The surface this binder covers lies on a DUF3127 domain-containing protein from Lachnospiraceae, where several strands and nearby loops present a mixture of charged, aromatic and aliphatic side chains. The binder is a nanobody, numbered sequentially along its chain. Every structure and outcome here is a computed prediction about the interface, and none is measured.

The target's sequence: MEIVGKNYTTKKNGERVSTLQVLQPYEEYYNSADGSRGCVGMRTEAIYVGSYDISDLEIGMEIEIYYDKAVSTAKGTFQTVKKIIVL

The starting nanobody, our first parent sequence: EVQLVESGGGLVQPGGSLRLSCAASGGTFRNSNMGWFRQAPGKEREFVAAISLYNGKTAYADSVKGRFTISADNSKNTAYLQMNSLKPEDTAVYYCAKFSNSYGFDWGQGTLVTVSS

Backbone model:
Amino acid sequence: MEIVGKNYTTKKNGERVSTLQVLQPYEEYYNSADGSRGCVGMRTEAIYVGSYDISDLEIGMEIEIYYDKAVSTAKGTFQTVKKIIVL
Amino acid sequence: EVQLVESGGGLVQPGGSLRLSCAASGGTFRNSNMGWFRQAPGKEREFVAAISLYNGKTAYADSVKGRFTISADNSKNTAYLQMNSLKPEDTAVYYCAKFSNSYGFDWGQGTLVTVSS
């Protein structure tokens, strides 16, 4: 996926958390077999990366994300970013 | 369904070299990466190296930069990891992976690399 944006916010405790905006190809199921439904170009996604350091990530970089194992809690299932692989 | 077959693991002395291979079969090859992850006893699986099968770009963990080289042969659907200047800290089970954000991760069974005098 390609980075097209990044933004941050500072929480009340002073922690900075970040989000990446990325472009991805449409999945193949978006195109119907009879051609009545289709797609052109890329789709966008916002990926919350928390406190992961993104200072070295630049617009236009190609990345892949490796997550930690999902952790189930009383509030739900969570995955944290373990590594952003820049290709 | 993707199948990954790893080879090349073994016992080697510090400063030695090994070459790992991973042949992929089945599934689609488009917009995929191949790479290597490793897991030492009592540690979490960690990223080692990756190569894009689309454009040939590579990535390395800081701990292996300058010592390890990843390559791919797209005609054979095979990735290679040349491991030079091996250290005891490189001892782990090495897992081949084929992955993308669209497909997630497919894993090999792992090959043991032991670096010991």

Are tyrosine in place of the binder's Asn31 and lysine in place of its Asn101 likely to make it stickier? The parent has no reliable pose, so neither asparagine has a known partner. No, the variant is predicted to be less sticky. Its own placement is also uncertain, leaving no contacts to explain why.

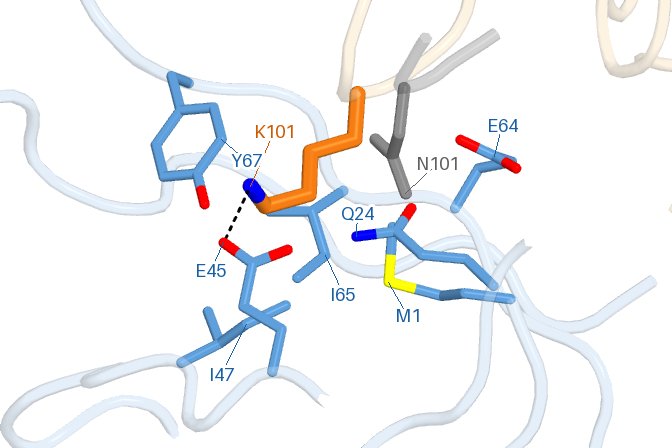
Lysine in place of Asn101, with target Gln24, Glu45 and Glu64; in close-ups, old side chains are gray, new ones orange and target residues blue. Throughout, dashed lines are the polar contacts of just the one model drawn; the discussion ignores those that don't recur across predictions.

Should we consider leucine in place of Ile51 and valine in place of Ala59, both in CDR2 and without assignable contacts, a downgrade from the parent sequence? Yes, a predicted downgrade. These modest aliphatic changes leave the pose unresolved.

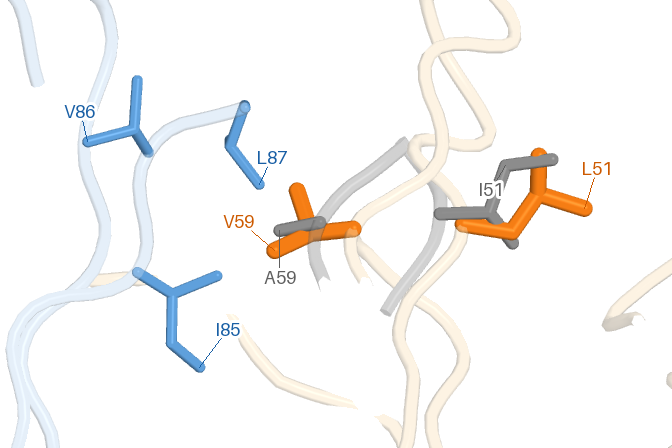
Valine in place of Ala59 and leucine in place of Ile51, with target Ile85, Val86 and Leu87.

Assuming we build a variant with aspartate in place of Asn101 and asparagine in place of Ser102, two CDR3 residues with no established partners, does it beat the parent? Probably not; it is expected to fall short. No dependable arrangement emerges to suggest a reason.

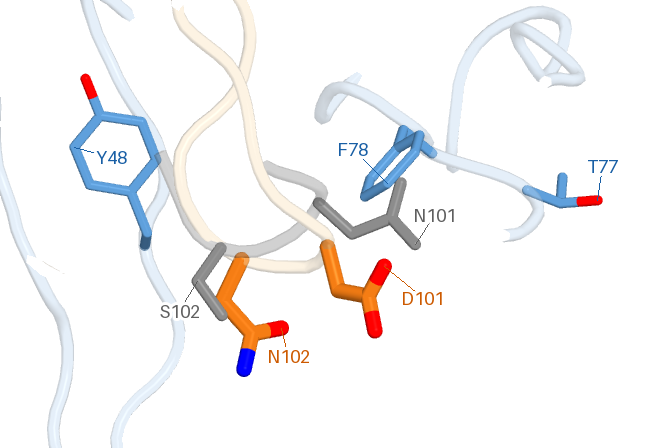
Aspartate in place of Asn101 and asparagine in place of Ser102, overlaid on the variant's pose with target Tyr48, Thr77 and Phe78.

Do glutamine in place of Ile51 and methionine in place of Phe105, where the old contacts are likewise unknown, favour binding or disfavour it? They disfavour it, by prediction. Again the nanobody cannot be placed with confidence.

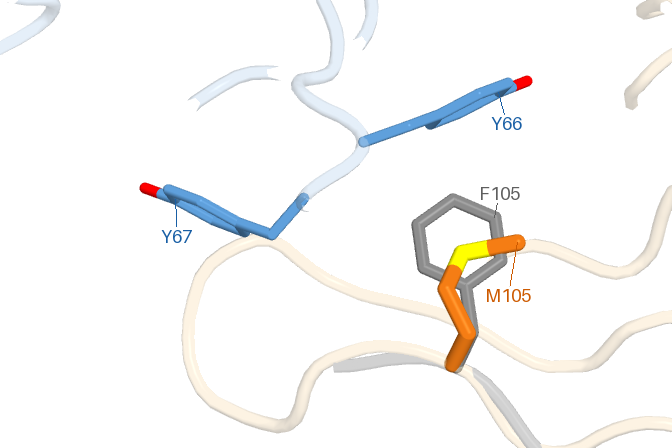
Methionine in place of Phe105, overlaid on the variant's pose with target Tyr66 and Tyr67.

Compare the still unplaced parent with a variant carrying arginine in place of Lys57, glutamate in place of Phe99, and aspartate in place of both Ser100 and Phe105: which binds more tightly? The parent is predicted to. CDR3 gains three negative charges, but without a trustworthy pose we cannot blame them.

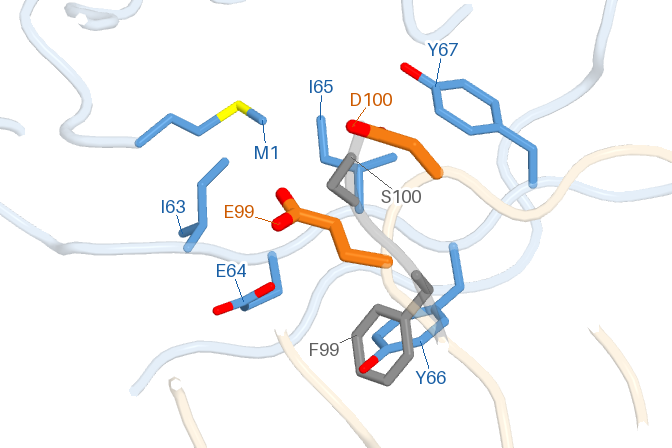
Glutamate in place of Phe99 and aspartate in place of Ser100, overlaid on the variant's pose with target Glu64, Tyr66 and Tyr67.

May I ask whether tyrosine in place of Ile51, tryptophan in place of Lys57, valine in place of Ala59 and leucine in place of Asn101, none with a known partner, reduce the binder's hold? Yes, the computed hold is reduced. The added hydrophobic bulk brings no definite binding mode.

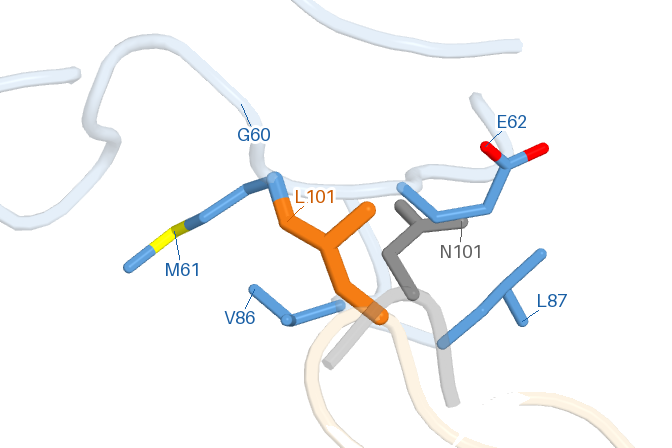
Leucine in place of Asn101, overlaid on the variant's pose with target Glu62, Val86 and Leu87.

Is stickier binding likely with aspartate in place of Asn31, leucine in place of both Lys57 and Asn101, and arginine in place of Ser100, all in the same unplaced parent? No, the prediction is less sticky. The pose stays too doubtful to interpret.

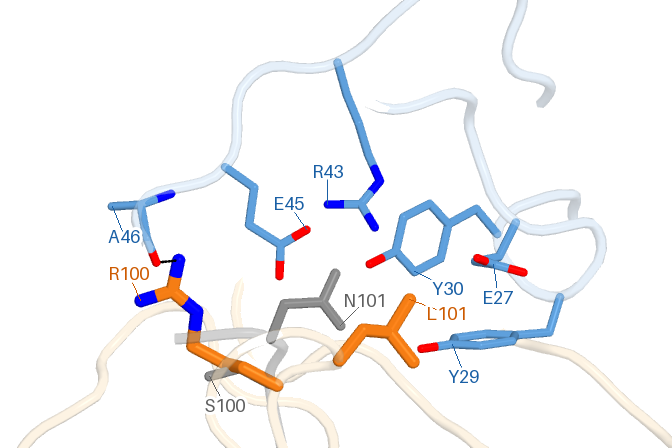
Leucine in place of Asn101 and arginine in place of Ser100, overlaid on the variant's pose with target Glu27, Arg43 and Glu45.

We would like to know whether isoleucine in place of Ala50 and glycine in place of Leu53, two CDR2 residues without assignable contacts, amount to a downgrade. No, they are a predicted upgrade, and this variant becomes the parent sequence. A credible pose appears, with Ile50 resting against the target's Glu64 and Leu87, while Gly53 has no consistent partner. Isoleucine may supply packing that alanine is too short for, though removing the leucine could matter as much.

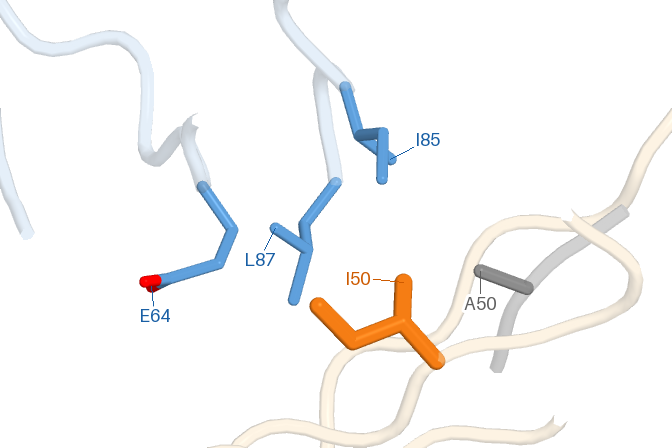
Isoleucine in place of Ala50, with target Glu64, Ile85 and Leu87.

In this parent, Phe99 lies against the target's Glu64, and Ser102 has no lasting contact. Would a variant with alanine in place of each beat it? Most likely yes, says the prediction, and both substitutions are carried forward. Ala99 still meets Glu64, while Ala102 nestles against the target's Met1 and Ile47 and forms a backbone hydrogen bond to its Tyr67. The binder's Asn33 gains packing on target Glu64, and its Tyr103 engages target Glu45. Perhaps the two methyl side chains together let CDR3 sit closer.

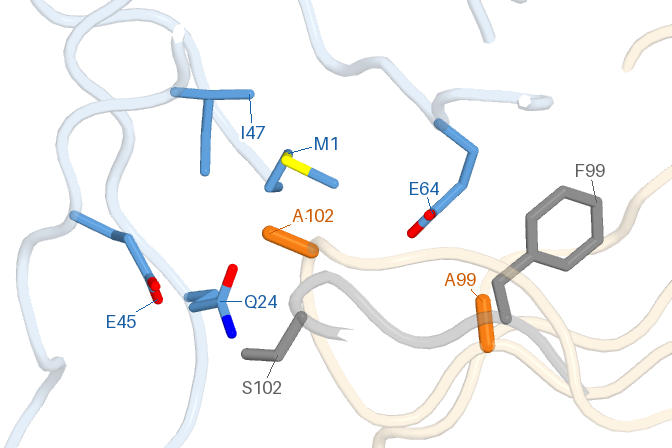
Alanine in place of Ser102 and Phe99, overlaid on the variant's pose with target Met1, Ile47 and Glu64.

The binder's Thr28, Asn33 and Asn101 now hydrogen-bond to the target's Glu28, Glu64 and Glu27 respectively, and Ala102 sits as just described. Do lysine in place of Thr28, histidine in place of Asn33, arginine in place of Asn101 and isoleucine in place of Ala102 favour binding? They are predicted to disfavour it. His33 bonds to target Glu62 and Glu64, and Arg101 makes a backbone hydrogen bond to Glu27, but Lys28 finds no stable partner. Ile102 only grazes target Arg43 and Glu45, and the binder's Tyr103 loses Glu45. Crowding in CDR3 may outweigh the gains.

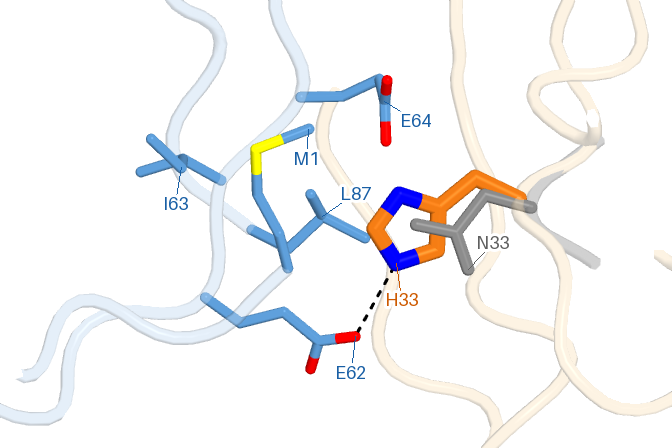
Histidine in place of Asn33, with target Glu62, Glu64 and Leu87.

Thr28 and Asn101 thus keep their hydrogen bonds, while Ser100 brushes target Glu27 and Tyr103 bonds to target Glu45 and packs against it and Ile47. With arginine in place of Thr28, alanine in place of Ser100, glycine in place of Asn101 and histidine in place of Tyr103, which binds more tightly, variant or parent? The variant does in the prediction, and it takes over as parent. Arg28 forms a salt bridge with target Glu27 and pairs its backbone with that of Glu28. The three new CDR3 residues touch little, yet the binder's Ala102, Phe105 and Arg45 gain packing on target Glu45, Glu64 and Tyr66 respectively, although its Asn55 loses a bond to Glu62 and Ala102 leaves Met1. Charge pairing and a slimmer loop may both contribute.

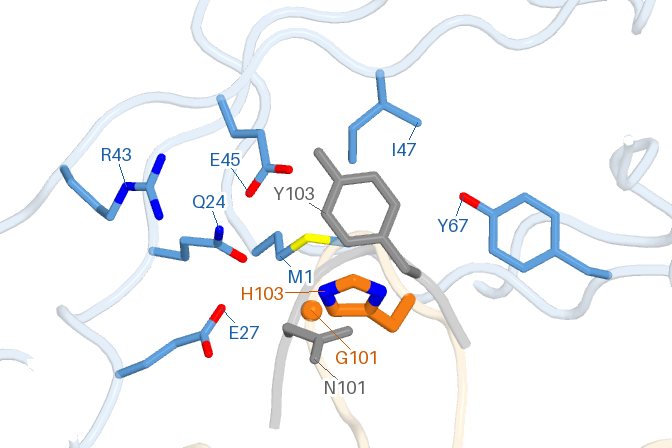
Histidine in place of Tyr103 and glycine in place of Asn101, with target Gln24, Glu45 and Tyr67.

Gly101 now skims the target's Met1, Gln24 and Glu64, and Ala102 packs on its Glu45 and Ile47 while bonding to Tyr67. Do phenylalanine in place of Gly101 and serine in place of Ala102 weaken the hold? Yes, the modelled hold is weaker. Phe101 reaches target Glu27, Tyr30 and Arg43, and the binder's His103 gains hydrogen bonds. However, Ser102 trades the alanine's contacts for a backbone bond to target Gln24, and Ala99 leaves target Glu64, suggesting a displaced loop.

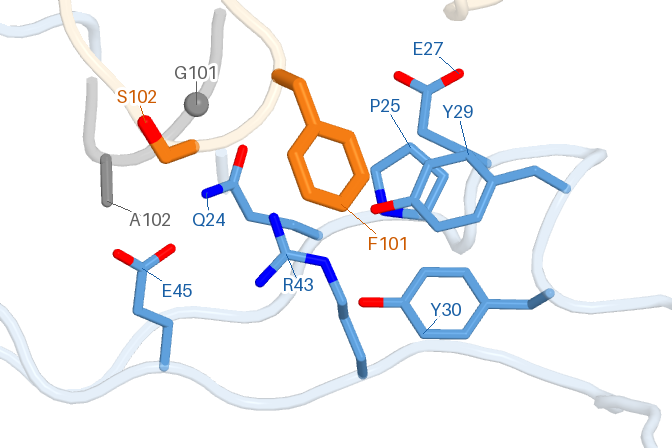
Serine in place of Ala102 and phenylalanine in place of Gly101, with target Gln24, Glu27, Tyr30 and Arg43.

Are glutamate in place of Arg28, tryptophan in place of Ile51, leucine in place of Ala59 and valine in place of Ala102 likely to add stickiness? Arg28 and Ala102 have the partners we have seen, while Ile51 and Ala59 lightly touch the target's C-terminal end. No, less stickiness is expected. Val102 preserves the alanine's contacts and Leu59 stays peripheral, but the binder's new Glu28 and Trp51 engage nothing consistently, and its Tyr54 leaves target Pro25. Reversing the charge beside target Glu27 is a plausible cause, though it is not isolated.

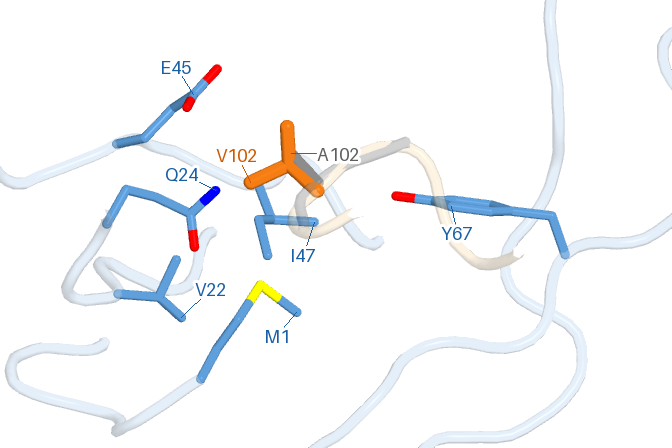
Valine in place of Ala102, with target Glu45, Ile47 and Tyr67.

The binder's Gly27 has no regular partner, Arg30 makes a backbone hydrogen bond to target Glu28, Gly104 grazes target Ile65 and Tyr67, and Phe105 lies across target Glu64, Ile65, Tyr66 and Ile85. Should serine in place of Gly27, glutamine in place of Arg30, arginine in place of Gly104 and leucine in place of Phe105 count as a downgrade? Yes, a computed downgrade. Leu105 keeps only Glu64, the other three make no persistent contact, and the binder's Arg45 releases target Tyr66. A few gains elsewhere apparently cannot replace the ring's broad coverage and the lost bonds.

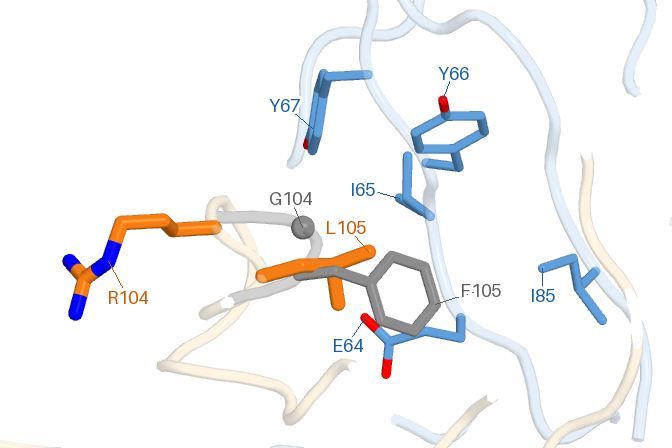
Leucine in place of Phe105 and arginine in place of Gly104, with target Glu64, Tyr66 and Ile85.

Asn33 hydrogen-bonds to the target's Glu62 and Glu64, and Phe105 covers the patch just described. If built, would a variant with isoleucine in place of Asn33 and tyrosine in place of Phe105 beat the parent? Probably not; it is predicted to fall far short. Ile33 still packs on Glu64, but its side chain cannot donate hydrogen bonds. Tyr105 makes only glancing contact and misses Ile85, perhaps because its hydroxyl fits poorly. Either change could account for the loss.

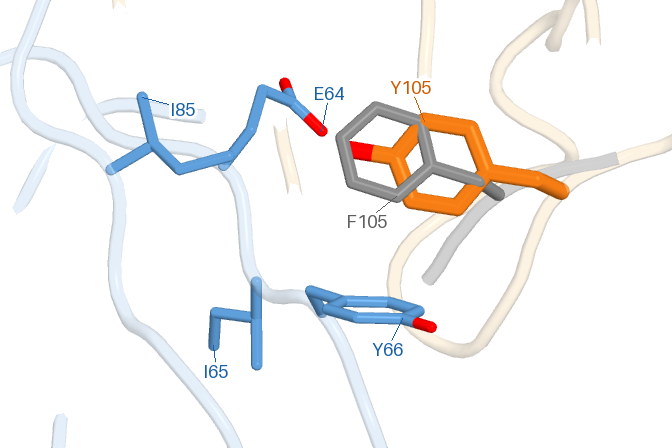
Tyrosine in place of Phe105, with target Glu64, Ile65, Tyr66 and Ile85.

Ala102 rests on target Glu45 and Ile47, and Phe105 on the patch around target Tyr66. Do glutamate in place of Ala102 and arginine in place of Phe105 favour binding or disfavour it? They strongly disfavour it in the prediction, and no reliable pose remains. Presumably charges are costly at these packing positions, particularly an acid facing Glu45.

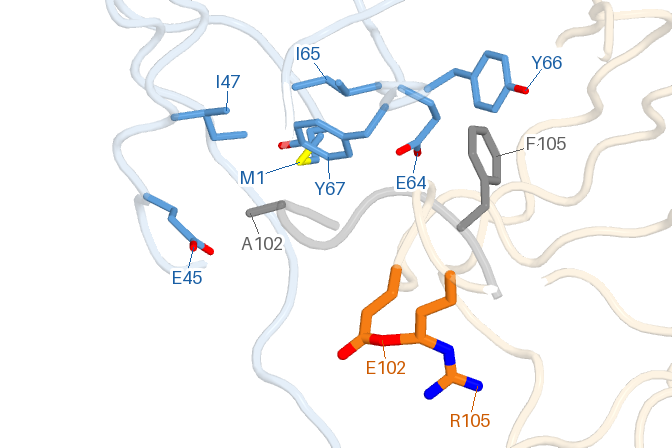
Arginine in place of Phe105 and glutamate in place of Ala102, overlaid on the parent's pose with target Glu45, Ile47 and Tyr66.

Phe29 lies along the target's Pro25, Tyr26 and Glu27, while Ser52 just brushes its Glu62 and Leu87. Which binds more tightly, the parent or a variant with leucine in place of Phe29 and arginine in place of Ser52? The parent, as modelled. Arg52 gains a salt bridge with Glu62, but Leu29 loses its footing and the binder's Tyr54 leaves Pro25. The aromatic packing seems worth more than the new charge pair.

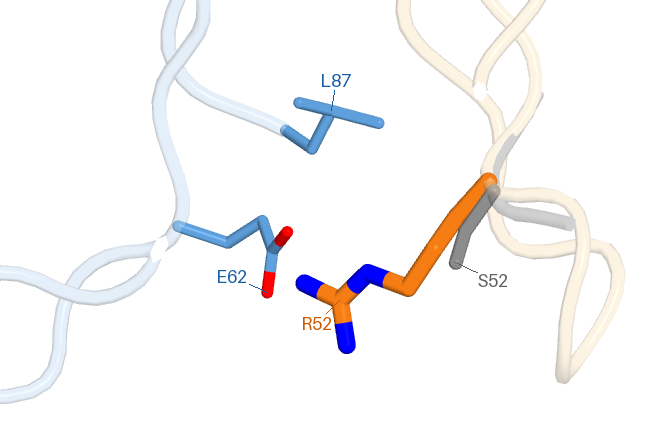
Arginine in place of Ser52, with target Glu62 and Leu87.

May I ask whether threonine in place of Ser52 and aspartate in place of Gly101, two residues that only skim the target, reduce the hold? Yes, the predicted hold is greatly reduced. Thr52 packs on target Leu87, but Asp101 presses against target Glu27, acid against acid. The binder's Tyr54, Ala99 and Ala102 all lose packing, despite new hydrogen bonds from its His103. Repulsion may be shifting the loop.

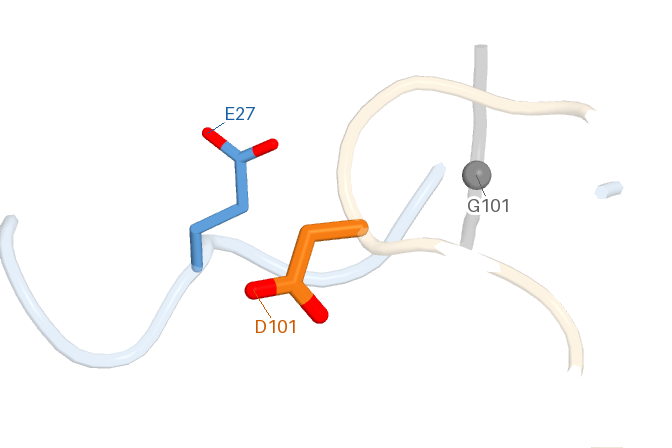
Aspartate in place of Gly101, overlaid on the variant's pose with target Glu27.

Are leucine in place of Phe29, which lines the target's Pro25 loop, and phenylalanine in place of the lightly touching Gly101 likely to make the binder stickier? No, it is predicted to be far less sticky. Leu29 again has no lasting contact. Phe101 meets target Glu27, but the binder's Arg45, Ala99 and Ala102 lose packing on target Tyr66, Glu64 and Glu45 respectively. A ring at 101 seems to unsettle its neighbours without replacing the one at 29.

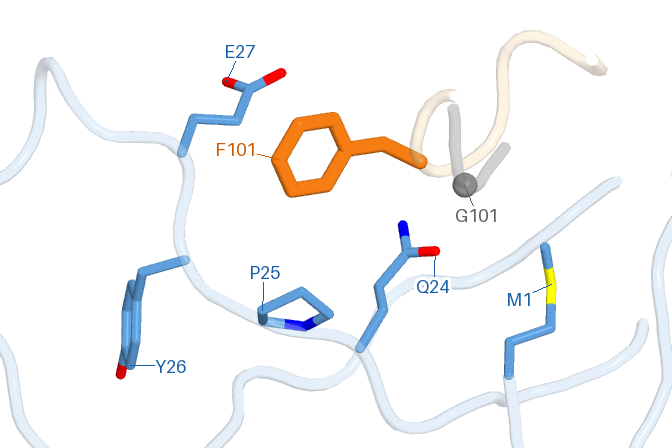
Phenylalanine in place of Gly101, with target Gln24, Pro25, Tyr26 and Glu27.

The best design overall is therefore the standing parent, with Arg28, Ile50, Gly53, Ala99, Ala100, Gly101, Ala102 and His103. It is predicted to bind far better than the start, with moderate confidence in the interface.

Its sequence: EVQLVESGGGLVQPGGSLRLSCAASGGRFRNSNMGWFRQAPGKEREFVAIISGYNGKTAYADSVKGRFTISADNSKNTAYLQMNSLKPEDTAVYYCAKAAGAHGFDWGQGTLVTVSS

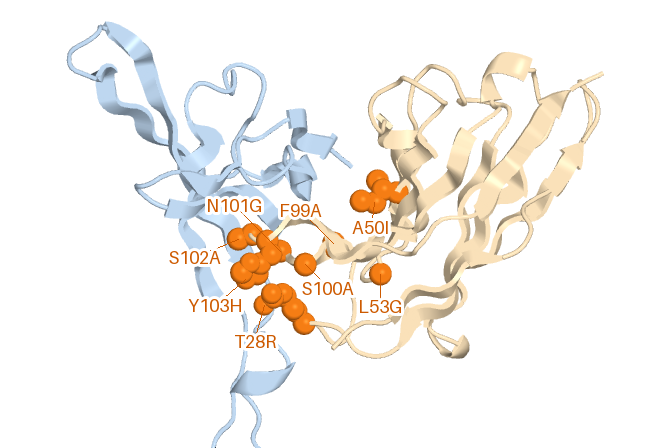
The final complex, with the target pale blue, the binder pale orange and side chains that differ from the start as orange spheres.

What, then, does this target want? Substitutions always come in groups here, so each preference is an inference. Along the target's loop from Pro25 to Glu28, the predictions favour arginine at binder position 28 for a salt bridge and phenylalanine at 29 for packing, supported by Arg30 and Tyr54. Facing target Glu62 and Glu64, they favour a hydrogen-bond donor such as asparagine at 33, with isoleucine at 50 reaching target Leu87. The patch around target Tyr66 and Ile85 appears to suit phenylalanine at 105, surrounded by the framework's Phe37, Arg45, Phe47 and Trp107.

In CDR3 the predictions favour small residues: alanine at 99, glycine at 101, and alanine at 102 against target Glu45 and Ile47, where valine also keeps the contacts. They argue against acids at binder positions 28, 101 and 102, bulk at 101, and giving up either phenylalanine, at 29 or 105, even when the variant gains contacts elsewhere.